# A Minibinder for the Ribosomal Silencing Factor RsfS

The target is the bacterial ribosomal silencing factor RsfS, possibly one domain of it.

Target sequence: MKNVKNTLNSKHMLSTISNLLSEHHAINITTIDVKQTTSFTDFMLICEGTSQRHIEALVDELIKSPLITVRNKSQNKCKDDLWMVVDCLDVVVHIMHKDARHHYQLEKLWEPI

Starting binder sequence: MEELLEEIKKYPGVSFALDLKFIIVYYPLKKGLKKKKKGEHKEEVKKKIKIAKKILKDLKKELEELEN

Co-folded model of the target and the binder:
């Protein structure tokens, strides 16, 4: 299931996720193509929520959408409410408070060399 | 990095979200350490290793708190 021969499907899913997050006011949506870096996923999407409540709402919208496949929907939320990760198979979504985004620098960690 | 995976196995039932964060850090750290051994992209690789280790330290602390 995860190893899709047509990368167009993962780009379509990326667009669907990006649009949903934008509709619910996620900030600074950035995507990174990680296919050359790992076989774990195709894209990392990183965005900001303005508060713990906003971040949780964004996670909930991803989980409830019939257009998005989410692995382990029954997962417990992490104690670190400022950095939430949602595994959407070909896209791994990071929803972060701006402070956590600056602190962890995931973009620099995953960007291609 | 085999040590990290063995540490994670000691705590079955830790939330999937925490396990996913460890995976997210592990892959670029492993790749960076391989490139450091080969001498490729030295400064950029060093930066990625520092970032990965910073995140890993925080995740290990969170893991310890969940077990207490």
């Amino acid at each position: 299931m995860k190893n899709v021969k047509n990368t167009l499907n993962s780009k379509h899913m990326l667009s669907t996720i990006s649009n949903l997050l934008s509709e619910h006011h996620a900030i600074n949506i950035t995507t990174i193509d990680v296919k050359q870096t790992t076989s774990f996923t195709d894209f990392m999407l990183i965005c900001e929520g303005t508060s713990q409540r906003h971040i949780e709402a964004l996670v909930d919208e991803l989980i409830k959408s019939p257009l998005i496949t989410v692995r382990n929907k029954s997962q417990n939320k992490c104690k670190d409410d400022l950095w939430m990760v949602v595994d959407c198979l070909d896209v791994v979504v990071h929803i972060m408070h701006k402070d956590a985004r600056h602190h962890y620098q995931l973009e620099k960690l995953w960007e291609p060399i | 990095m085999e040590e990290l995976l063995e540490e994670i196995k000691k705590y079955p039932g830790v939330s999937f979200a925490l396990d996913l964060k460890f995976i997210i850090v592990y892959y670029p750290l492993k790749k960076g350490l391989k490139k450091k051994k080969k001498g490729e992209h030295k400064e950029e690789v060093k930066k990625k290793i520092k970032i990965a280790k910073k995140i890993l330290k925080d995740l290990k602390k969170e893991l310890e708190e969940l077990e207490n």

Every structure here, and the direction of every change in binding, was computed; none of it has been confirmed by measurement.

## Facing W83, Y104 and the T37 loop

The first candidate carried K21F and D58I, and it was predicted to bind far worse than the parent, the starting design. In the parent, the side chain of binder K21 packed against target C78, W83 and V85 and hydrogen-bonded to the backbone of W83, while binder D58 hydrogen-bonded to target Y104. With both mutations the model could no longer place the binder with confidence. Phenylalanine and isoleucine have no polar side-chain group to replace those hydrogen bonds, which probably contributed. The pair does not show which change mattered more, and the parent stayed as it was.

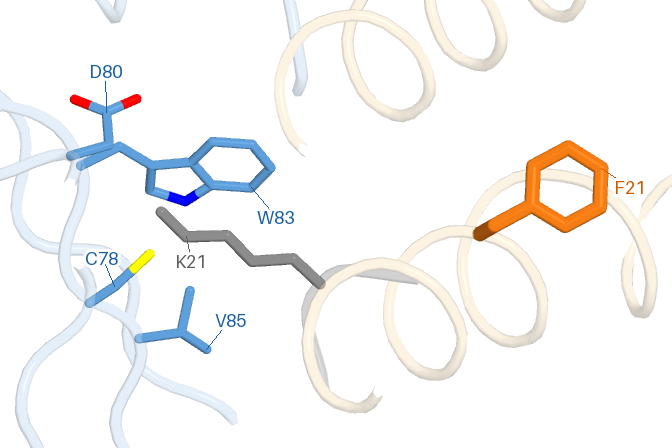
K21F beside target residues C78, D80, W83 and V85, laid onto the parent's pose, with the old side chain in gray, the new one in orange and the target's residues in blue. Only one of the repeated predictions is pictured each time, with dashes for its possible hydrogen bonds; only those that persist from model to model count as bonds in the text.

The next candidate combined K31D and K48Y, and its computed binding went down sharply. Both lysines had used their side chains to hydrogen-bond to target backbone: K31 at Q36 and T37, K48 at K108, L109 and E111. K48 also packed on target L109 and I113. None of this could be relied on in the candidate, whose predicted placement was uncertain. Neither replacement keeps lysine's long, positively charged side chain, a likely part of the problem, though the two effects cannot be separated. The parent was unchanged.

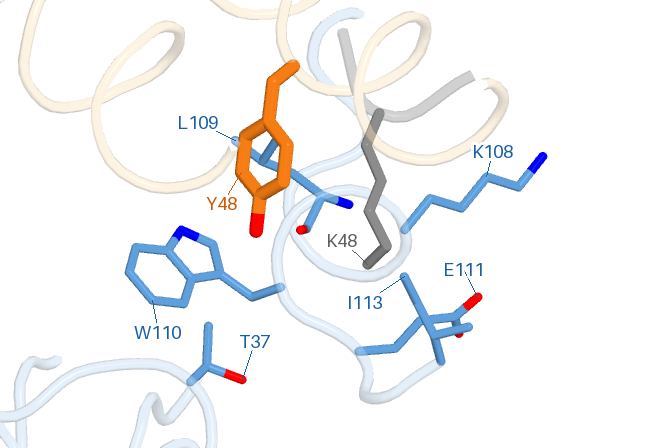
K48Y near target residues T37, K108, L109, W110, E111 and I113, laid onto the parent's pose.

## The N72 edge

F16L and L59Y came next, and together they were predicted to be severely damaging. Binder F16 had packed on target N72 and D87, and binder L59 had only grazed target W83. The candidate had no trustworthy placement, so its new contacts cannot be read. Leucine keeps the nonpolar character of F16, so the bulkier, more polar tyrosine at position 59 may have done more harm, but nothing here isolates it. Neither mutation was kept.

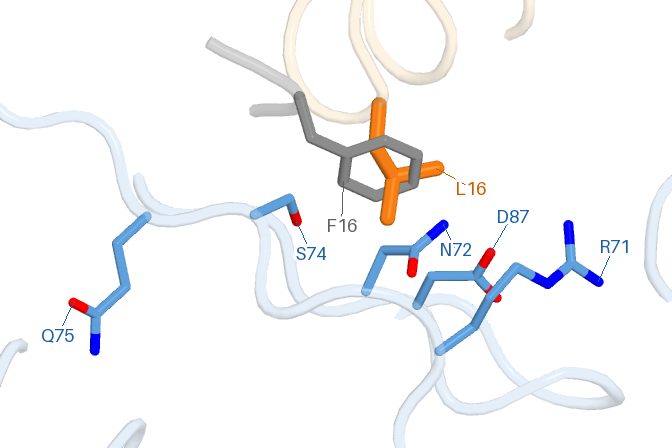
F16L beside target residues R71, N72, S74, Q75 and D87.

The candidate with S15N and K35A came out ahead in the prediction, and both mutations were carried into the new parent. The visible changes were small. Binder position 15 sits in a loop, where serine had lightly touched target N76 and asparagine now lightly touched K77. On helix 2, K35 had grazed target I113, and alanine made no lasting contact. These contacts do not explain the gain, and the pair alone does not divide the credit.

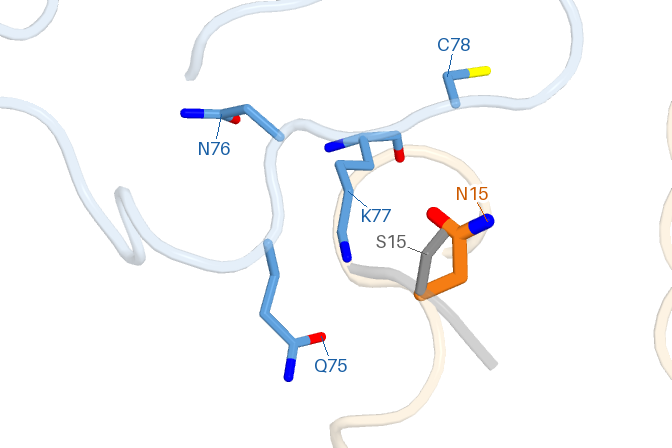
S15N in the binder loop near target residues Q75, N76, K77 and C78.

Against that new parent, N15S and F16K were tried together, and computed binding stayed about level. S15 returned to light contact, now with target Q75 and C78. K16 packed on target N72 and Q75, where F16 had packed on N72 alone. Elsewhere, the side chain of binder K54 gained a hydrogen bond to target H103. Lysine's long side chain can still lie along a polar edge like this one, which may be why losing the aromatic ring cost so little. The parent kept N15 and F16.

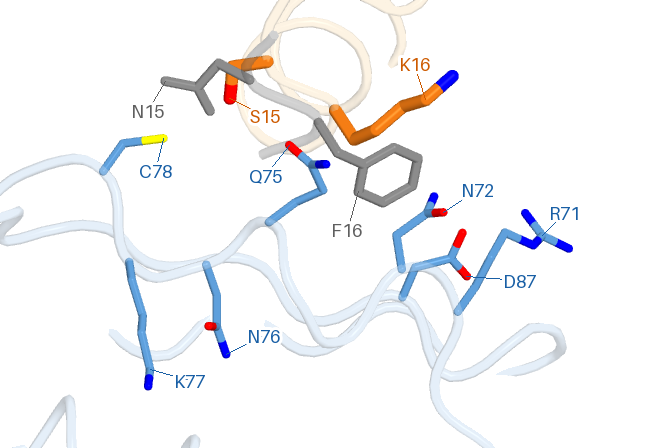
F16K and N15S near target residues R71, N72, Q75, N76, K77, C78 and D87.

## The F40 and V85 surface

L20T and I23K were then combined, and the candidate was predicted to bind much worse. In the parent, L20 packed on target V85 and D87, and I23 made only slight contact with target F40. The candidate lost its confident placement, so there were no reliable new contacts to compare. Threonine is smaller and more polar than leucine, and lysine brings a charge, but the contacts do not show which change, if either alone, upset the prediction. The parent stood.

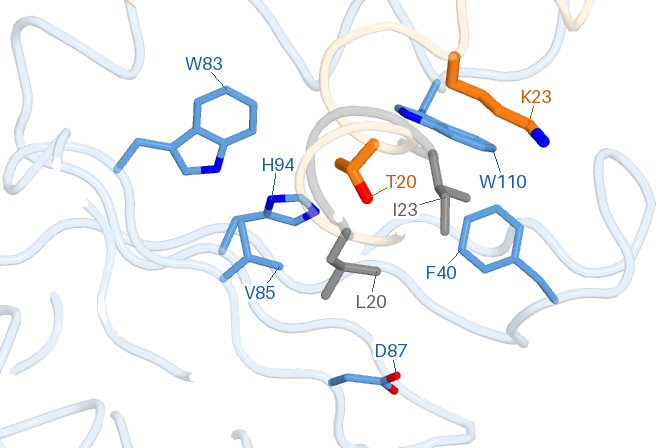
L20T and I23K near target residues F40, W83, V85, D87, H94 and W110, laid onto the parent's pose.

I23K appeared again, this time with F16G, and the pair was predicted to be tolerated, with binding about equal to the parent's. G16 merely brushed target N72, where F16 had packed, while K23 packed on target F40 more fully than I23 had. Binder I24 also gained packing on target W83, and the side chain of K31 hydrogen-bonded to the backbone of Q36. These gains may have offset the lost phenylalanine. The result also shows that I23K is not ruinous in every setting. Neither mutation was carried forward.

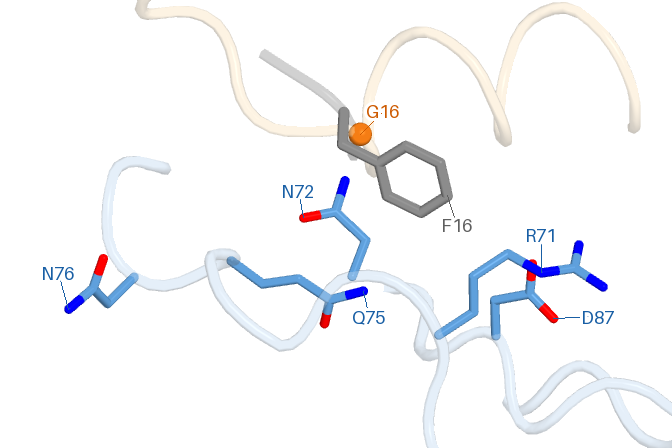
F16G near target residues R71, N72, Q75, N76 and D87.

## The K108 side and the core of helix 3

K21V and K47A came as a pair, and the candidate fell far behind in the prediction. The side chain of K21 had again hydrogen-bonded to the backbone of target W83 and packed on W83 and V85. K47 had packed on target K108 despite their like charges. The variant's placement was not confident. Valine, like phenylalanine before it, cannot make the hydrogen bond of K21, so that loss is a plausible cause, although K47A changed at the same time. The parent kept both lysines.

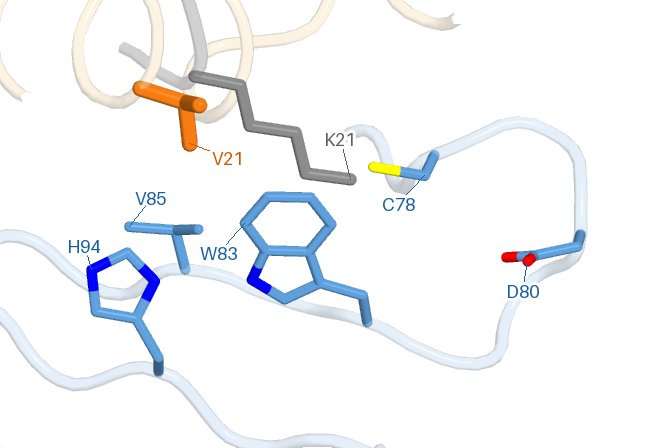
K21V near target residues C78, D80, W83, V85 and H94.

K47F was next paired with I55V, and this too was predicted to be strongly damaging. K47 had lain against target K108, and I55, on the same binder helix, had packed on target W83 and Y104. The model again gave no dependable arrangement for the variant. Valine is slightly smaller than isoleucine and may have filled the space beside those two aromatic residues less well, but the larger change at K47 could equally be responsible. The parent did not change.

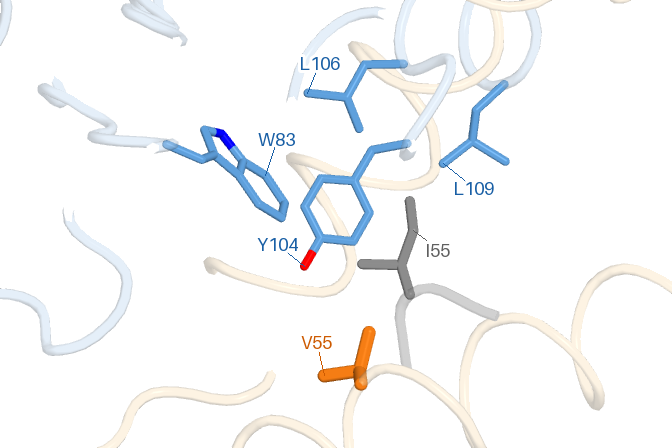
I55V near target residues W83, Y104, L106 and L109, laid onto the parent's pose.

E44K and K47V followed, and computed binding again went down by a large margin. E44 had made slight contact with target I113, and K47 had packed on target K108. Replacing K47 with valine removed a like-charge pairing, which on its own might have been expected to help, so the parent's contacts do not explain the size of the loss. Without a confident placement, the new ones cannot either. Both original residues stayed.

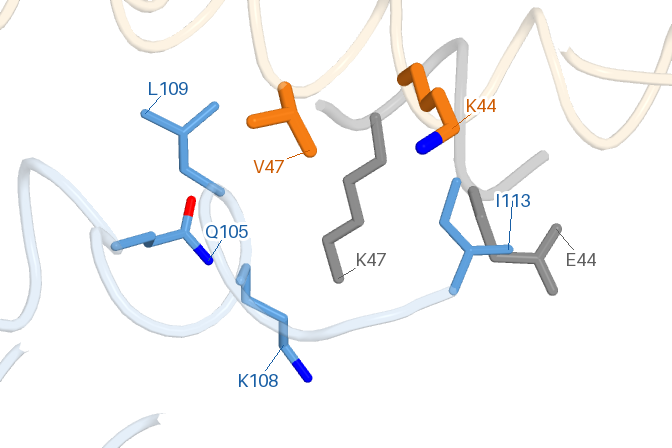
E44K and K47V near target residues Q105, K108, L109 and I113, laid onto the parent's pose.

## F40 and the I113 end

The next candidate carried I23K and G32A, and it was predicted to bind better than the parent. Both mutations were kept, joining S15N and K35A. K23 packed on target F40, which I23 had scarcely reached, and A32 made light contact with target I113, where glycine had made none that lasted. The side chain of binder K31 also hydrogen-bonded to the backbone of Q36 and packed on T37. Lysine's longer side chain probably helped it cover F40. Still, I23K had brought no gain alongside F16G, so G32A may have contributed, and the credit remains shared.

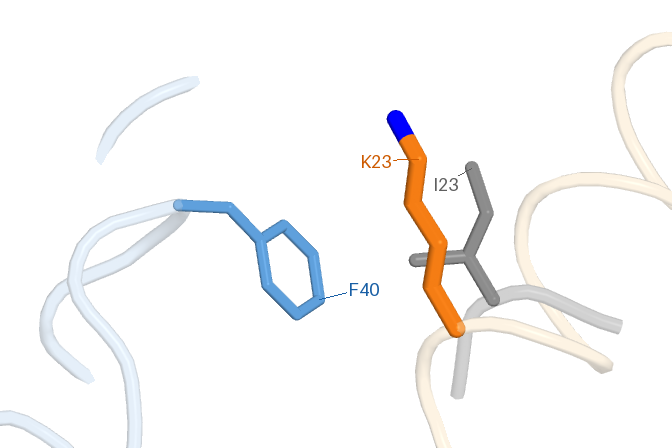
I23K facing target residue F40.

Against this parent, F16G was combined with K47E, and computed binding held steady. F16 now packed on target R71, N72 and D87, whereas G16 only brushed N72. E47 still packed on target K108, with opposite charges in place of like ones. Binder E44 was also no longer close to the like-charged target E111. The better charge match may have made up for the lost packing, or neither may weigh much in the prediction. The parent was retained.

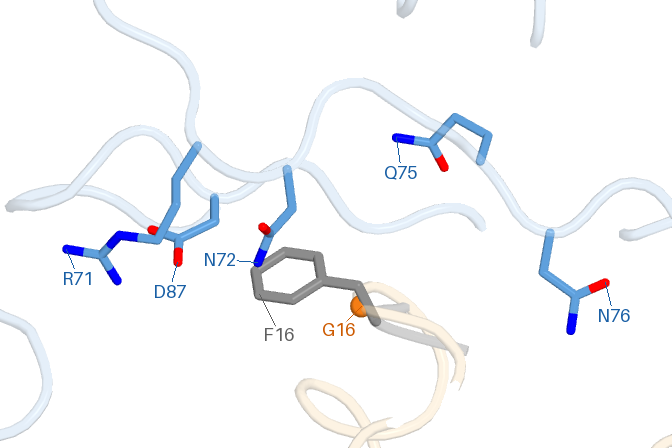
F16G, from the pair with K47E, near target residues R71, N72, Q75, N76 and D87.

## The N72 edge with other positions

F16G was also tried with H41G, and the candidate was predicted to bind about as well as the parent. Both changes cut contact: G16 kept only a light touch on target N72, and G41, in a binder loop, touched target I113 less than the histidine had. Binder E62 gained packing on target C78. Glycine has no side chain to pack, so the level result suggests that neither original side chain was essential in the model. The parent still kept both.

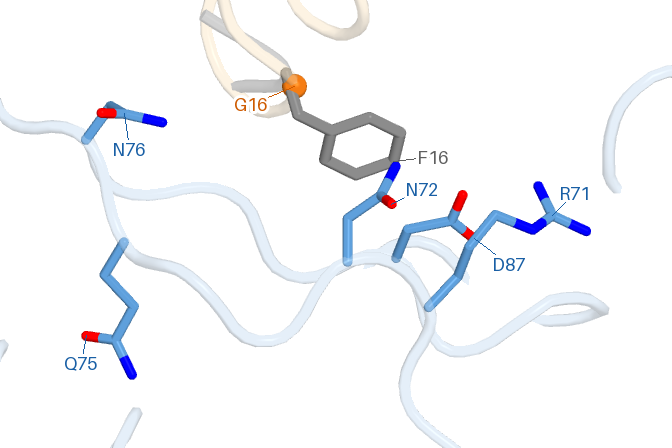
F16G, from the pair with H41G, near target residues R71, N72, Q75, N76 and D87.

With F16G and L20T together, predicted binding was again essentially unchanged. T20 still packed on target V85 but lost L20's contacts with F40 and D87, and G16 again only skimmed N72. Threonine's remaining contact with V85 may have been enough to hold this spot. In this parent, then, L20T did not bring the collapse seen when it was first paired with I23K. Neither change was adopted.

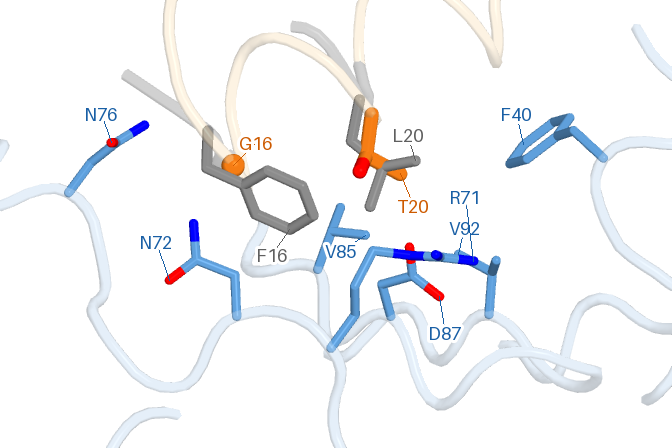
L20T and F16G near target residues F40, R71, N72, N76, V85, D87 and V92.

V14A and L20T gave much the same picture: the pair was predicted to be tolerated, with no clear gain or loss. Binder position 14 made no lasting contact with the target before or after. T20 once more packed on target V85 alone. Position 14's distance from the target fits its small effect, and L20T again looked acceptable in this parent, which remained in place.

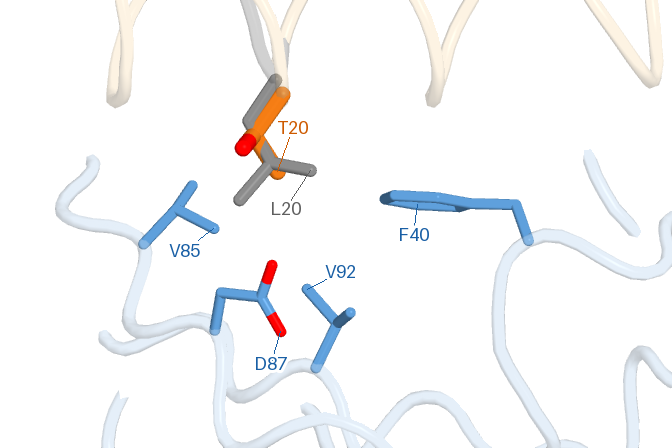
L20T near target residues F40, V85, D87 and V92.

H41G and I49V were combined next, and the candidate came out level with the parent in the prediction. G41 again made only light contact with target I113, and position 49 on helix 3 had no lasting target contact with either residue. Trimming a side chain that does not touch the target would be expected to matter little to the interface, and the loss at position 41 evidently cost little too. The parent was not altered.

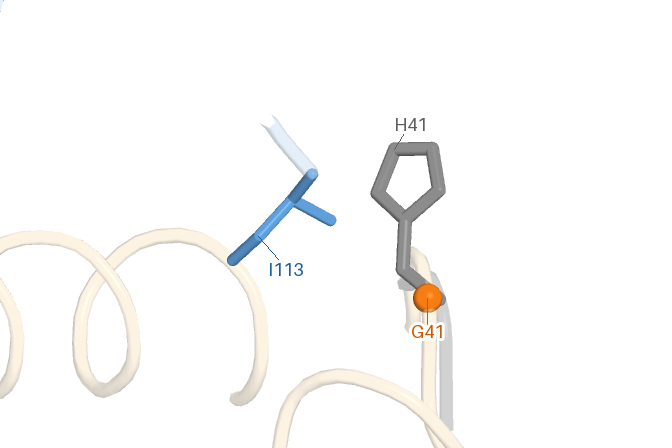
H41G near target residue I113.

F16G and E64K were paired, and computed binding showed no meaningful change. G16 lightly touched target Q75 in place of F16's broader packing. Position 64 had no lasting target contact as glutamate or as lysine. Binder L20 gained packing on target V92, and E44 moved out of range of the like-charged E111. Those shifts may have balanced the loss at position 16. The parent kept F16 and E64.

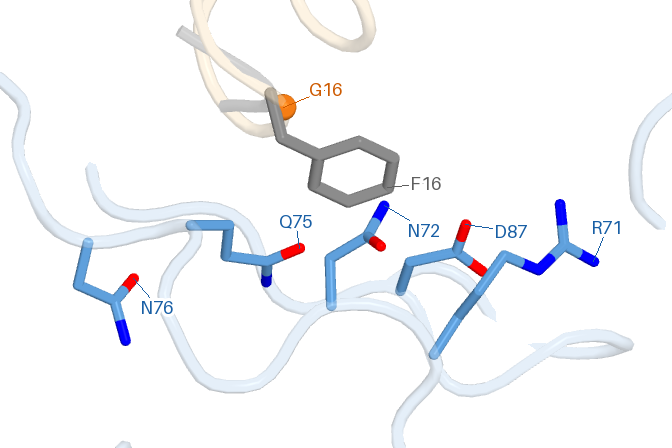
F16G, from the pair with E64K, near target residues R71, N72, Q75, N76 and D87.

The best design overall was therefore the parent carrying S15N, K35A, I23K and G32A, which was predicted to bind far better than the starting design.

Final binder sequence: MEELLEEIKKYPGVNFALDLKFKIVYYPLKKALKAKKKGEHKEEVKKKIKIAKKILKDLKKELEELEN

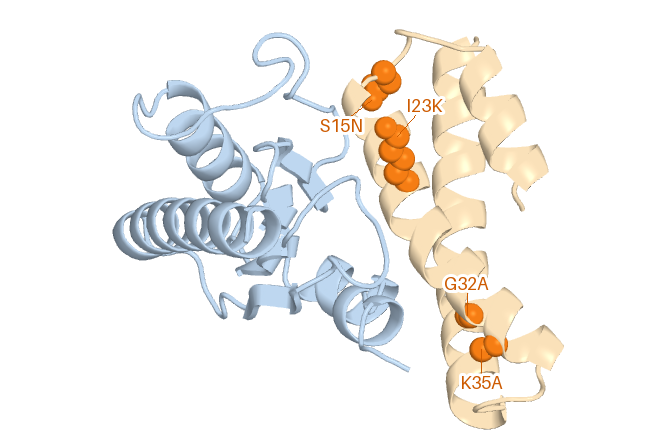
The whole final complex, with the target in pale blue, the binder in pale orange and the side chains that differ from the start shown as orange spheres.

## What this target wants from a binder

The predictions favor keeping lysine at binder position 21. Its side chain both packs beside W83 and V85 and hydrogen-bonds to the W83 backbone, and both nonpolar replacements appeared in candidates that fell far behind. Lysines at 31 and 48, which reach the target backbone near T37 and L109, also look worth keeping, as does D58 opposite Y104. Each of these was tested only once and in a pair, so the case is suggestive. The same caution applies to I55, which offers nonpolar bulk to W83 and Y104.

Facing F40, a long side chain such as lysine at position 23 is favored, at least together with alanine at 32. That pair improved the prediction, but I23K gave no gain with F16G and was part of a large loss with L20T. S15N and K35A are favored as a pair too. Reverting position 15 alongside F16K cost little, which hints that K35A may matter more, without proving it.

Position 16, at the N72 edge, is permissive: lysine and glycine were both tolerated, and the one large loss there came with L59Y. Position 41 accepted glycine, and position 20 accepted threonine in the later parent, though leucine touches more of the target. Positions 14, 49 and 64 make no lasting contact and appear to offer little leverage.

Near K108, glutamate at position 47 was tolerated, whereas alanine, phenylalanine and valine appeared only in candidates that failed badly. Since each of those had a partner mutation, nonpolar residues at 47 are a risk to avoid for now, not a settled fault. Above all, the predictions advise against giving up the polar side chains that reach the target backbone or Y104 in exchange for nonpolar ones.